An exposed tryptophan, just ahead of the two cysteines that carry out disulfide exchange, is the landmark of this site on bacterial thioredoxin. The binder is a nanobody, and both chains are numbered sequentially, without an antibody numbering scheme. Every structure here is a computed model, and every effect on binding is judged from those models without measurement.

Target sequence: MAVTTITAANFQQEILAAQGVVLVDFWAAWCGPCQMLSPVVDEIAEEQPQIKVGKVNVDEQRELASQFQIELIPTLVAFKDGAEVGRLVGVHPKESILALVKK

Starting nanobody: QVQLVESGGGLVQAGGSLRLSCAASGNISKGGIMGWYRQTPGSQRELVATINVKDLDSAGNTNYVDSVKGRFTISGDNAKNTVYLQMSSLKPEDTAVYYCNLEYAYIRRREPEQYWGQGTQVTVSS

Backbone model:
């Protein structure tokens, strides 16, 4: 499944109104560890079609990041049927991320 | 202020092993991400491996660039404020200066708060 760029304009539709699992990656271009995590998240989107994957550029979406209380990046937030079910701060291997969304 | 001091570099033949150490002094209780970068002349520093500072005693919160997966292991010792990079099956292309890094990527800053060591040379001969 293609990775969706999440913004304030599409957040309600893409995350809150979505059924099933949504994994959201909060990142910024100046963040080195974010660059390491990004291909792991891309692999999940490619390998797990039942998981919807979105990315939020926190420099472009500061109000949205504040709404989710994002302070440090990278941060992954998992949603199920529009409700947050967990989050991981920092860089994590694919197995840990998959465990987060399978709870 | 945090200071990072790398050690353990040196010359090794291809197929050999080295263990790098990065000792942190100062307060790292805020968390953040420690990692190893490497750099060859004329290139930008490449992130190699990361570990979350709050999980230094935990094996589950590490990550690696594909070119070192299965050969390098990053680990930590919380009691010593030290991060290690165990390098095995070394190849000539692993030759570089290896830098320890601590990063706090607070979104309000629009730039990372970073601390760097001075680097340790790893040279892998054929």

At the start, the nanobody's CDR3 lies against the target's Trp30 and its loop from Ile70 to Ile73. CDR1 touches target Pro33, while CDR2 and the framework meet target Met36, Val91 and His92. Each mutant is built on the best design so far and compared with it.

With p.Asn52Asp and p.Tyr106Leu, predicted binding drops sharply. In the starting nanobody, CDR2's Asn52 hydrogen-bonds to the backbone of target Val91, and CDR3's Tyr106 rests on target Leu72. The mutant has no reliable placement, so its contacts are unknown. Aspartate lacks asparagine's amide donor and leucine offers less surface than tyrosine, so either could be responsible.

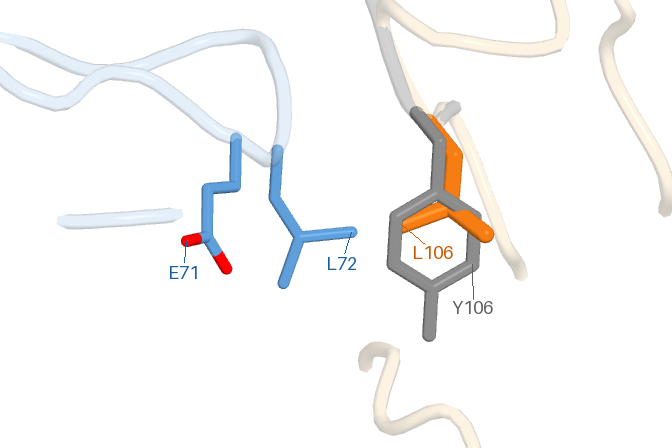
Nanobody p.Tyr106Leu beside target Glu71 and Leu72, with the old side chain gray, the new one orange and target residues blue. Dashes in these pictures mark polar contacts in a single prediction; a bond that most other predictions lack is treated as absent in the text.

The predicted effect of p.Tyr106Arg with p.Ile107Leu is unfavorable. The nanobody's Ile107 contacts target Val58, Ile70, Glu71 and Ile73, and its backbone hydrogen-bonds to target Arg62 and to the backbone of Glu71. Leucine branches differently there, and arginine brings a charge toward the target's nonpolar Leu72, but the modelled complex is too uncertain to show which matters.

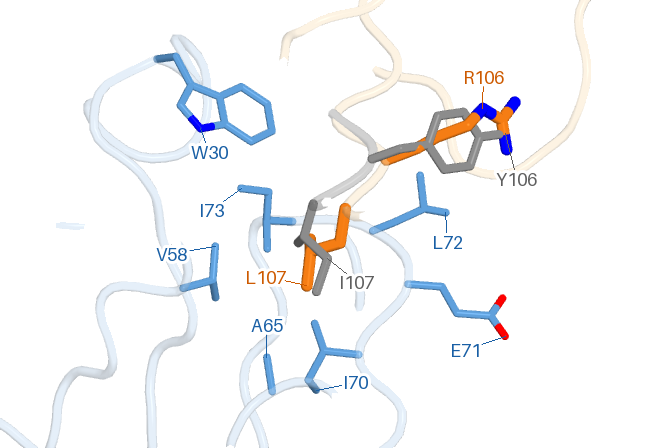
Substitutions p.Tyr106Arg and p.Ile107Leu near target Val58, Ile70, Glu71, Leu72 and Ile73.

Together, p.Ile107Val and p.Pro112Glu are predicted to be strongly detrimental. Valine trims the side chain facing target Ile70, while glutamate replaces a CDR3 proline that lies on target Trp30. No dependable binding geometry emerges. Trading a rigid, nonpolar ring for a flexible acid is a plausible cause, though the two effects cannot be separated.

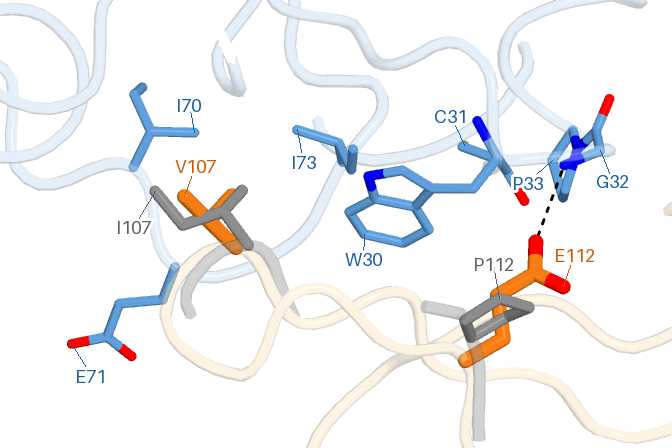
Substitutions p.Ile107Val and p.Pro112Glu with target Trp30, Pro33, Ile70 and Ile73.

Given p.Ile33Leu and p.Tyr106Phe, expected binding falls. Both look conservative: the first reshapes the CDR1 side chain on target Pro33, and the second removes a hydroxyl from the ring on target Leu72. Even so, the model cannot position this mutant with confidence, and there are no new contacts to explain the loss.

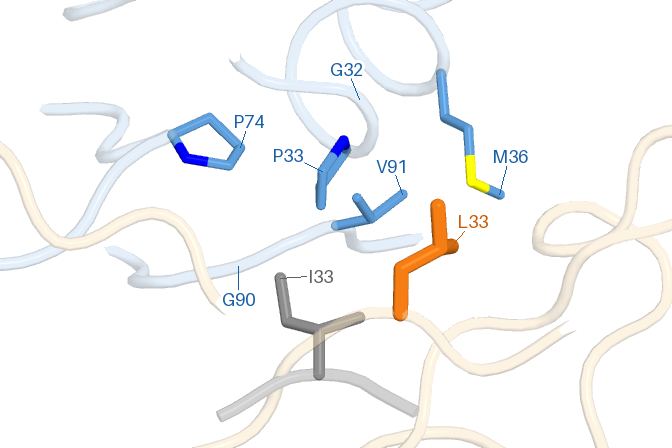
Substitution p.Ile33Leu among target Pro33, Pro74, Gly90 and Val91.

For p.Ile33Val with p.Ile107Leu, the computed effect is very unfavorable. The nanobody keeps hydrophobic side chains facing target Pro33 and Ile70, yet its placement is again uncertain. Shape, beyond hydrophobicity alone, seems to matter at one or both positions. The starting sequence remains the best design so far.

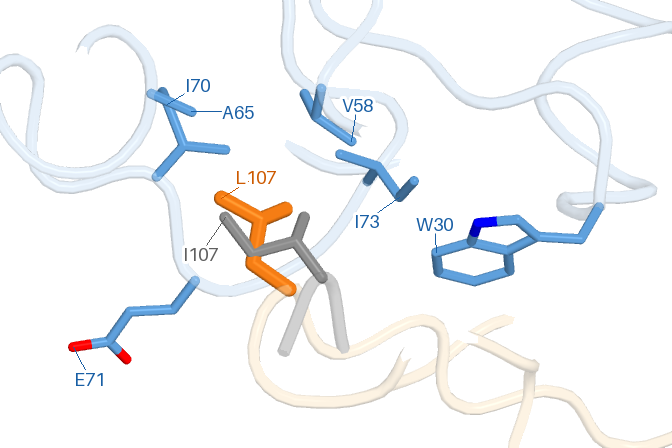
Substitution p.Ile107Leu beside target Val58, Ile70, Glu71 and Ile73.

The substitution p.Glu111Phe is predicted to benefit binding, and it is carried forward. Old and new side chains alike only graze target Trp30, so direct contact does not explain the gain. Elsewhere, the nanobody's Leu47 gains packing on target Gly32 and Pro33, and its Thr50 on target Val91. Its Asn61 and Asn63 stop packing on target His92 and Val91, respectively. The change in CDR3 may let the whole nanobody settle a little differently.

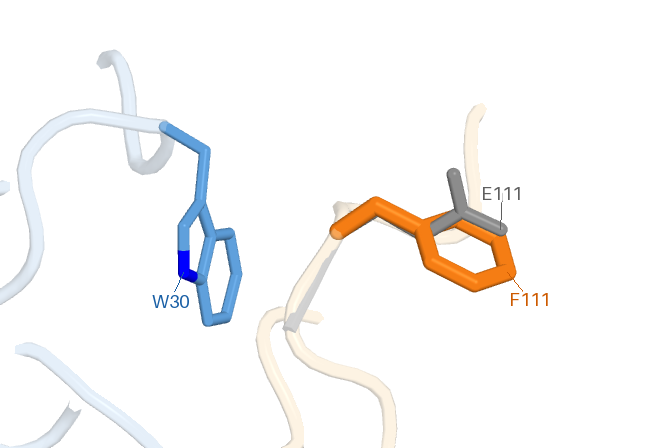
Substitution p.Glu111Phe near target Trp30.

With p.Ile107Ala, modelled binding rises, and this mutant becomes the best design so far. Alanine gives up side-chain contact with target Glu71 and Ile73, but still touches Val58 and Ile70 and keeps the backbone hydrogen bond to Glu71. The backbone of the nanobody's Arg108 gains a hydrogen bond to target Arg62. The main chain appears to do the essential work here, and a methyl group may give the loop more room to fit.

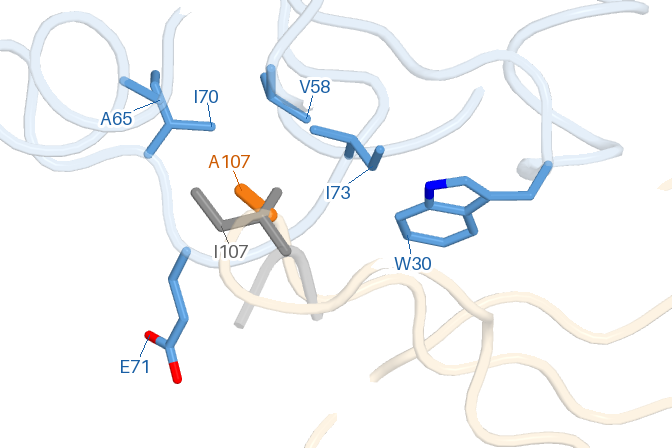
Substitution p.Ile107Ala with target Val58, Ile70, Glu71 and Ile73.

On its own, p.Ile33Leu has a strongly unfavorable predicted effect. In the best design so far, nanobody Ile33 contacts both Pro33 and Gly90 of the target, whereas leucine keeps only Pro33. The packing that nanobody Leu47 and Thr50 gained with Phe111 also disappears, and new hydrogen bonds to target His92 and Ser96 do not compensate. Isoleucine's shape probably helps seat this side of the interface, so leucine may also have contributed to the earlier loss alongside p.Tyr106Phe.

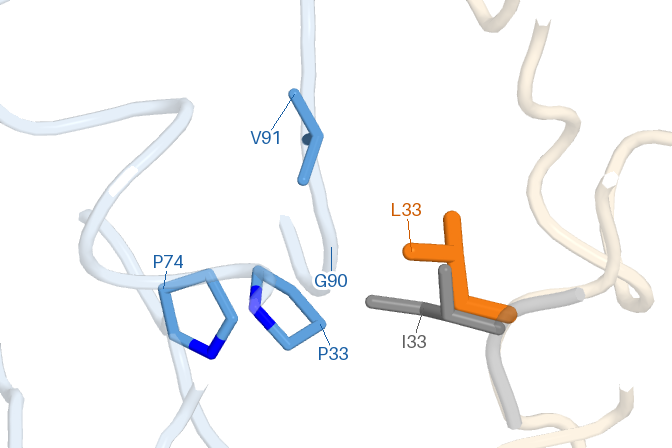
Substitution p.Ile33Leu facing target Pro33, Pro74, Gly90 and Val91.

Introducing p.Pro112Val is expected to be detrimental. Valine lies on target Trp30 as proline does, but the nanobody's Ala105 loses that tryptophan, and its Leu47 and Thr50 lose target Gly32 and Val91. New contacts with target Ser66, His92 and Ser96 do not make up for this. Proline's restricted backbone may hold CDR3 in a shape that a nonpolar side chain alone cannot maintain.

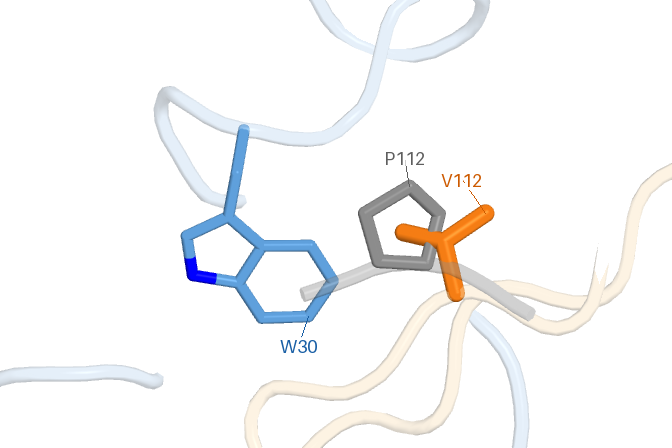
Substitution p.Pro112Val next to target Trp30.

Predicted binding, given p.Ile33Phe, drops. The ring keeps isoleucine's contacts with target Pro33 and Gly90 and reaches Ile73 and Pro74 as well. However, the nanobody's Asn63 loses its hydrogen bond to the backbone of target His92. The extra bulk may disturb the fit nearby, and touching more of the target is evidently no guarantee of improvement.

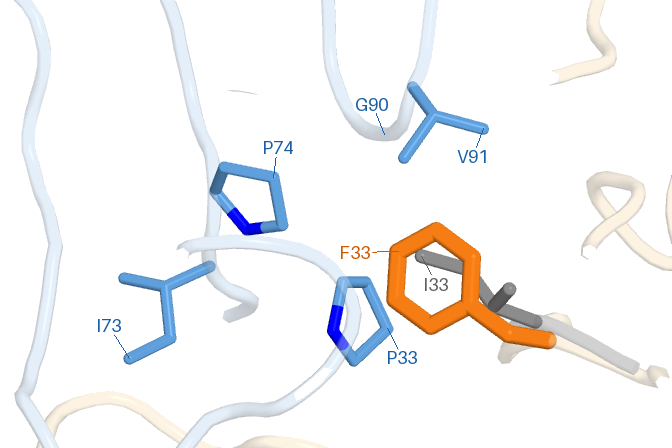
Substitution p.Ile33Phe among target Pro33, Ile73, Pro74, Gly90 and Val91.

The computed effect of p.Tyr104Leu is essentially null, and it is not adopted. Either side chain at this CDR3 position only brushes target Leu72. The nanobody's Glu103 gains a hydrogen bond to the backbone of target Gly32 while its Asn61 loses one to target His92, an apparently even trade.

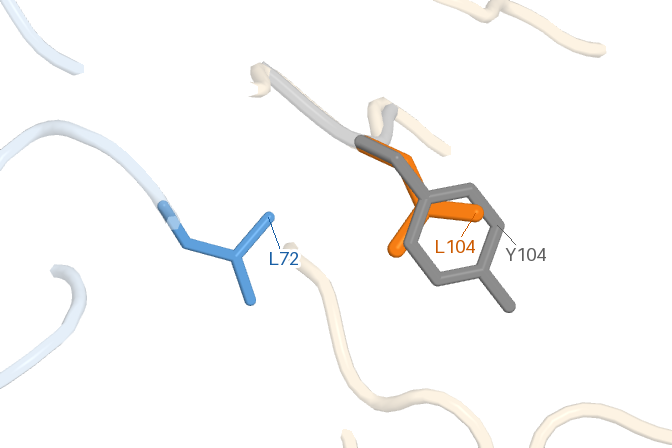
Substitution p.Tyr104Leu near target Leu72.

Combining p.Ala107Tyr and p.Pro112Trp is predicted to be highly detrimental. Large aromatics replace the methyl group against target Val58 and Ile70 and the proline against target Trp30, and no trustworthy complex results. Crowding or a distorted CDR3 would agree with the single substitutions at these positions, but neither change can be blamed alone.

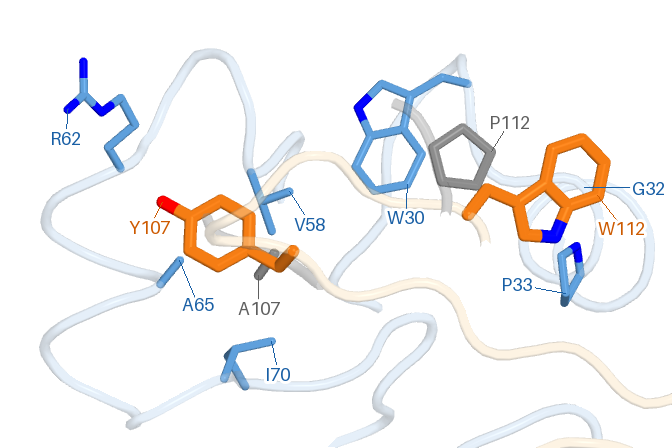
Substitutions p.Ala107Tyr and p.Pro112Trp with target Trp30, Val58, Arg62 and Ile70.

With p.Tyr104Leu and p.Arg110Ser, expected binding stays about level, and neither is kept. Leucine again skims target Leu72, and nanobody Glu103 again bonds to target Gly32. Nanobody Arg110 makes a backbone hydrogen bond to target Trp30 but sits near the like charge of target Arg62. Serine loses both interactions and has only glancing contact with target Trp30, Asp59 and Arg62. Since the leucine alone is neutral, the lost bond and the relieved repulsion may roughly cancel.

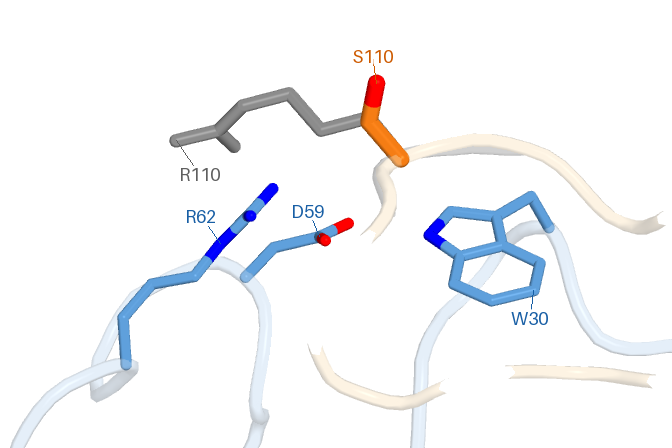
Substitution p.Arg110Ser near target Trp30, Asp59 and Arg62.

The predicted effect of p.Gly31Tyr with p.Ala105Ser is favorable, and both are carried forward. In CDR1, glycine has no consistent target contact, whereas tyrosine lies on the target's Leu72. In CDR3, serine preserves alanine's packing on target Trp30, Cys31 and Ile73 and its backbone hydrogen bond to Ile73. The nanobody also gains packing from Asn52 on target Val91 and from Arg110 on target Arg62, plus the bond from its Glu103 to target Gly32. Covering the leucine is an appealing explanation, but neither substitution is tested alone.

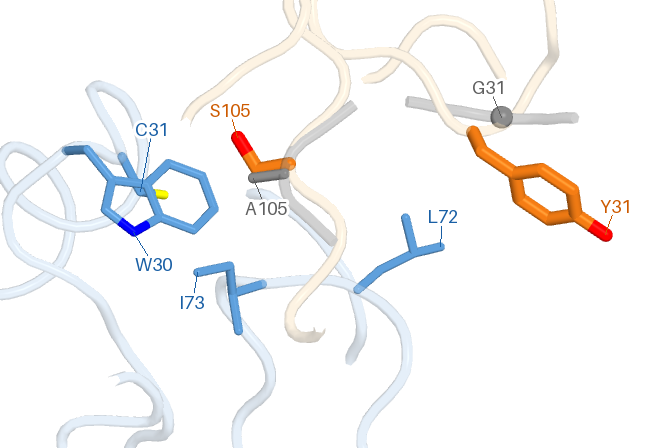
Substitutions p.Gly31Tyr and p.Ala105Ser with target Trp30, Cys31, Leu72 and Ile73.

Applying p.Ser105Met and p.Pro112Phe is expected to be severely detrimental. Methionine keeps serine's contacts and adds target Pro33, and phenylalanine still meets target Trp30. Yet nanobody Glu103 loses its bond to target Gly32, nanobody Asn52 stops packing on target Val91, and nanobody Arg110 no longer sits close to the charge of target Arg62. Added bulk, loss of the proline, or both may be displacing the loop.

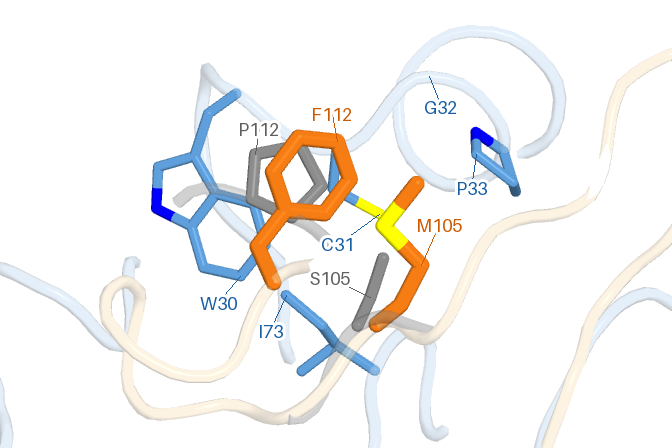
Substitutions p.Ser105Met and p.Pro112Phe beside target Trp30, Cys31, Pro33 and Ile73.

Given p.Asn52Tyr, modelled binding drops steeply. Like asparagine, tyrosine contacts target Gly90 and Val91 and hydrogen-bonds to the Val91 backbone, and it also reaches target Pro33. But the nanobody shifts on the surface. Its Leu47 leaves target Gly32 and Met36, and its Ile33 leaves target Val91, while its Tyr31, Lys54 and Tyr106 pick up target Val89, Val91 and Glu71, respectively. The ring seems too large to make this hydrogen bond from the original position.

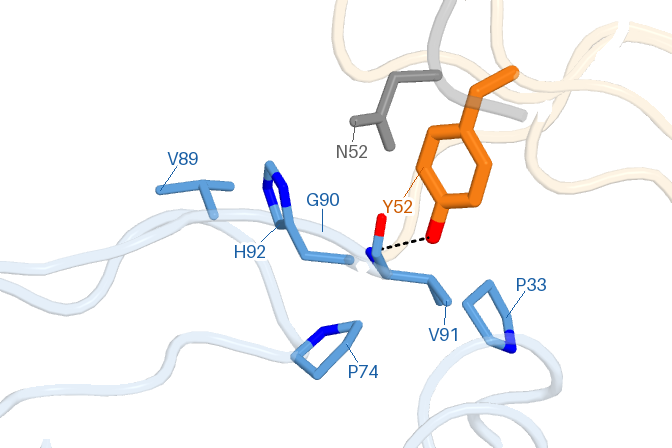
Substitution p.Asn52Tyr with target Pro33, Val89, Gly90, Val91 and His92.

The best design overall carries p.Gly31Tyr, p.Ala105Ser, p.Ile107Ala and p.Glu111Phe. Its interface is modelled with confidence, and its predicted binding is far better than that of the starting nanobody.

Final nanobody: QVQLVESGGGLVQAGGSLRLSCAASGNISKYGIMGWYRQTPGSQRELVATINVKDLDSAGNTNYVDSVKGRFTISGDNAKNTVYLQMSSLKPEDTAVYYCNLEYSYARRRFPEQYWGQGTQVTVSS

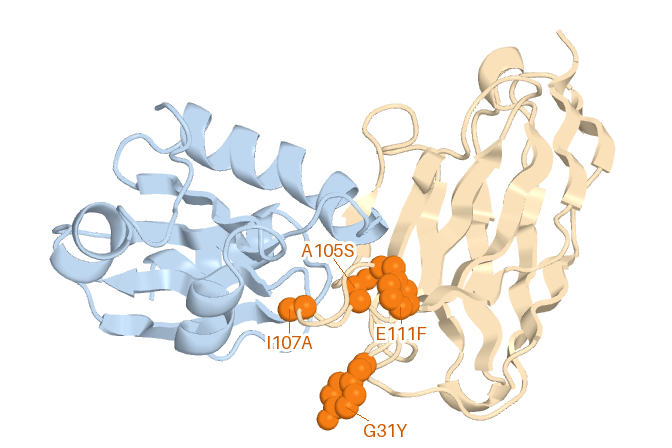
The whole final complex, with the target pale blue, the nanobody pale orange and the side chains that differ from the start as orange spheres.

For this target, the predictions favor a CDR3 that pairs its backbone with target Glu71 and Ile73 through small residues: alanine at nanobody position 107, and serine or alanine at 105. They favor proline at 112 against target Trp30, and phenylalanine over glutamate at 111. Tyrosines at 31 and 106 cover target Leu72 in the best design, although neither contribution is isolated. Across the site, they favor isoleucine at 33 on target Pro33 and a compact, neutral asparagine at 52 for the backbone of target Val91. Nanobody Leu47, Thr50, Asn61 and Asn63 complete the contact with target Met36 and His92.

Nanobody positions 104 and 110 appear tolerant, and the like-charge approach of its Asp66 to target Glu43 remains untested. The predictions argue against replacing nanobody Ile33 or Pro112, against bulk at 52 and, less certainly, at 105 and 107, and against any added local contact that costs packing or hydrogen bonds elsewhere.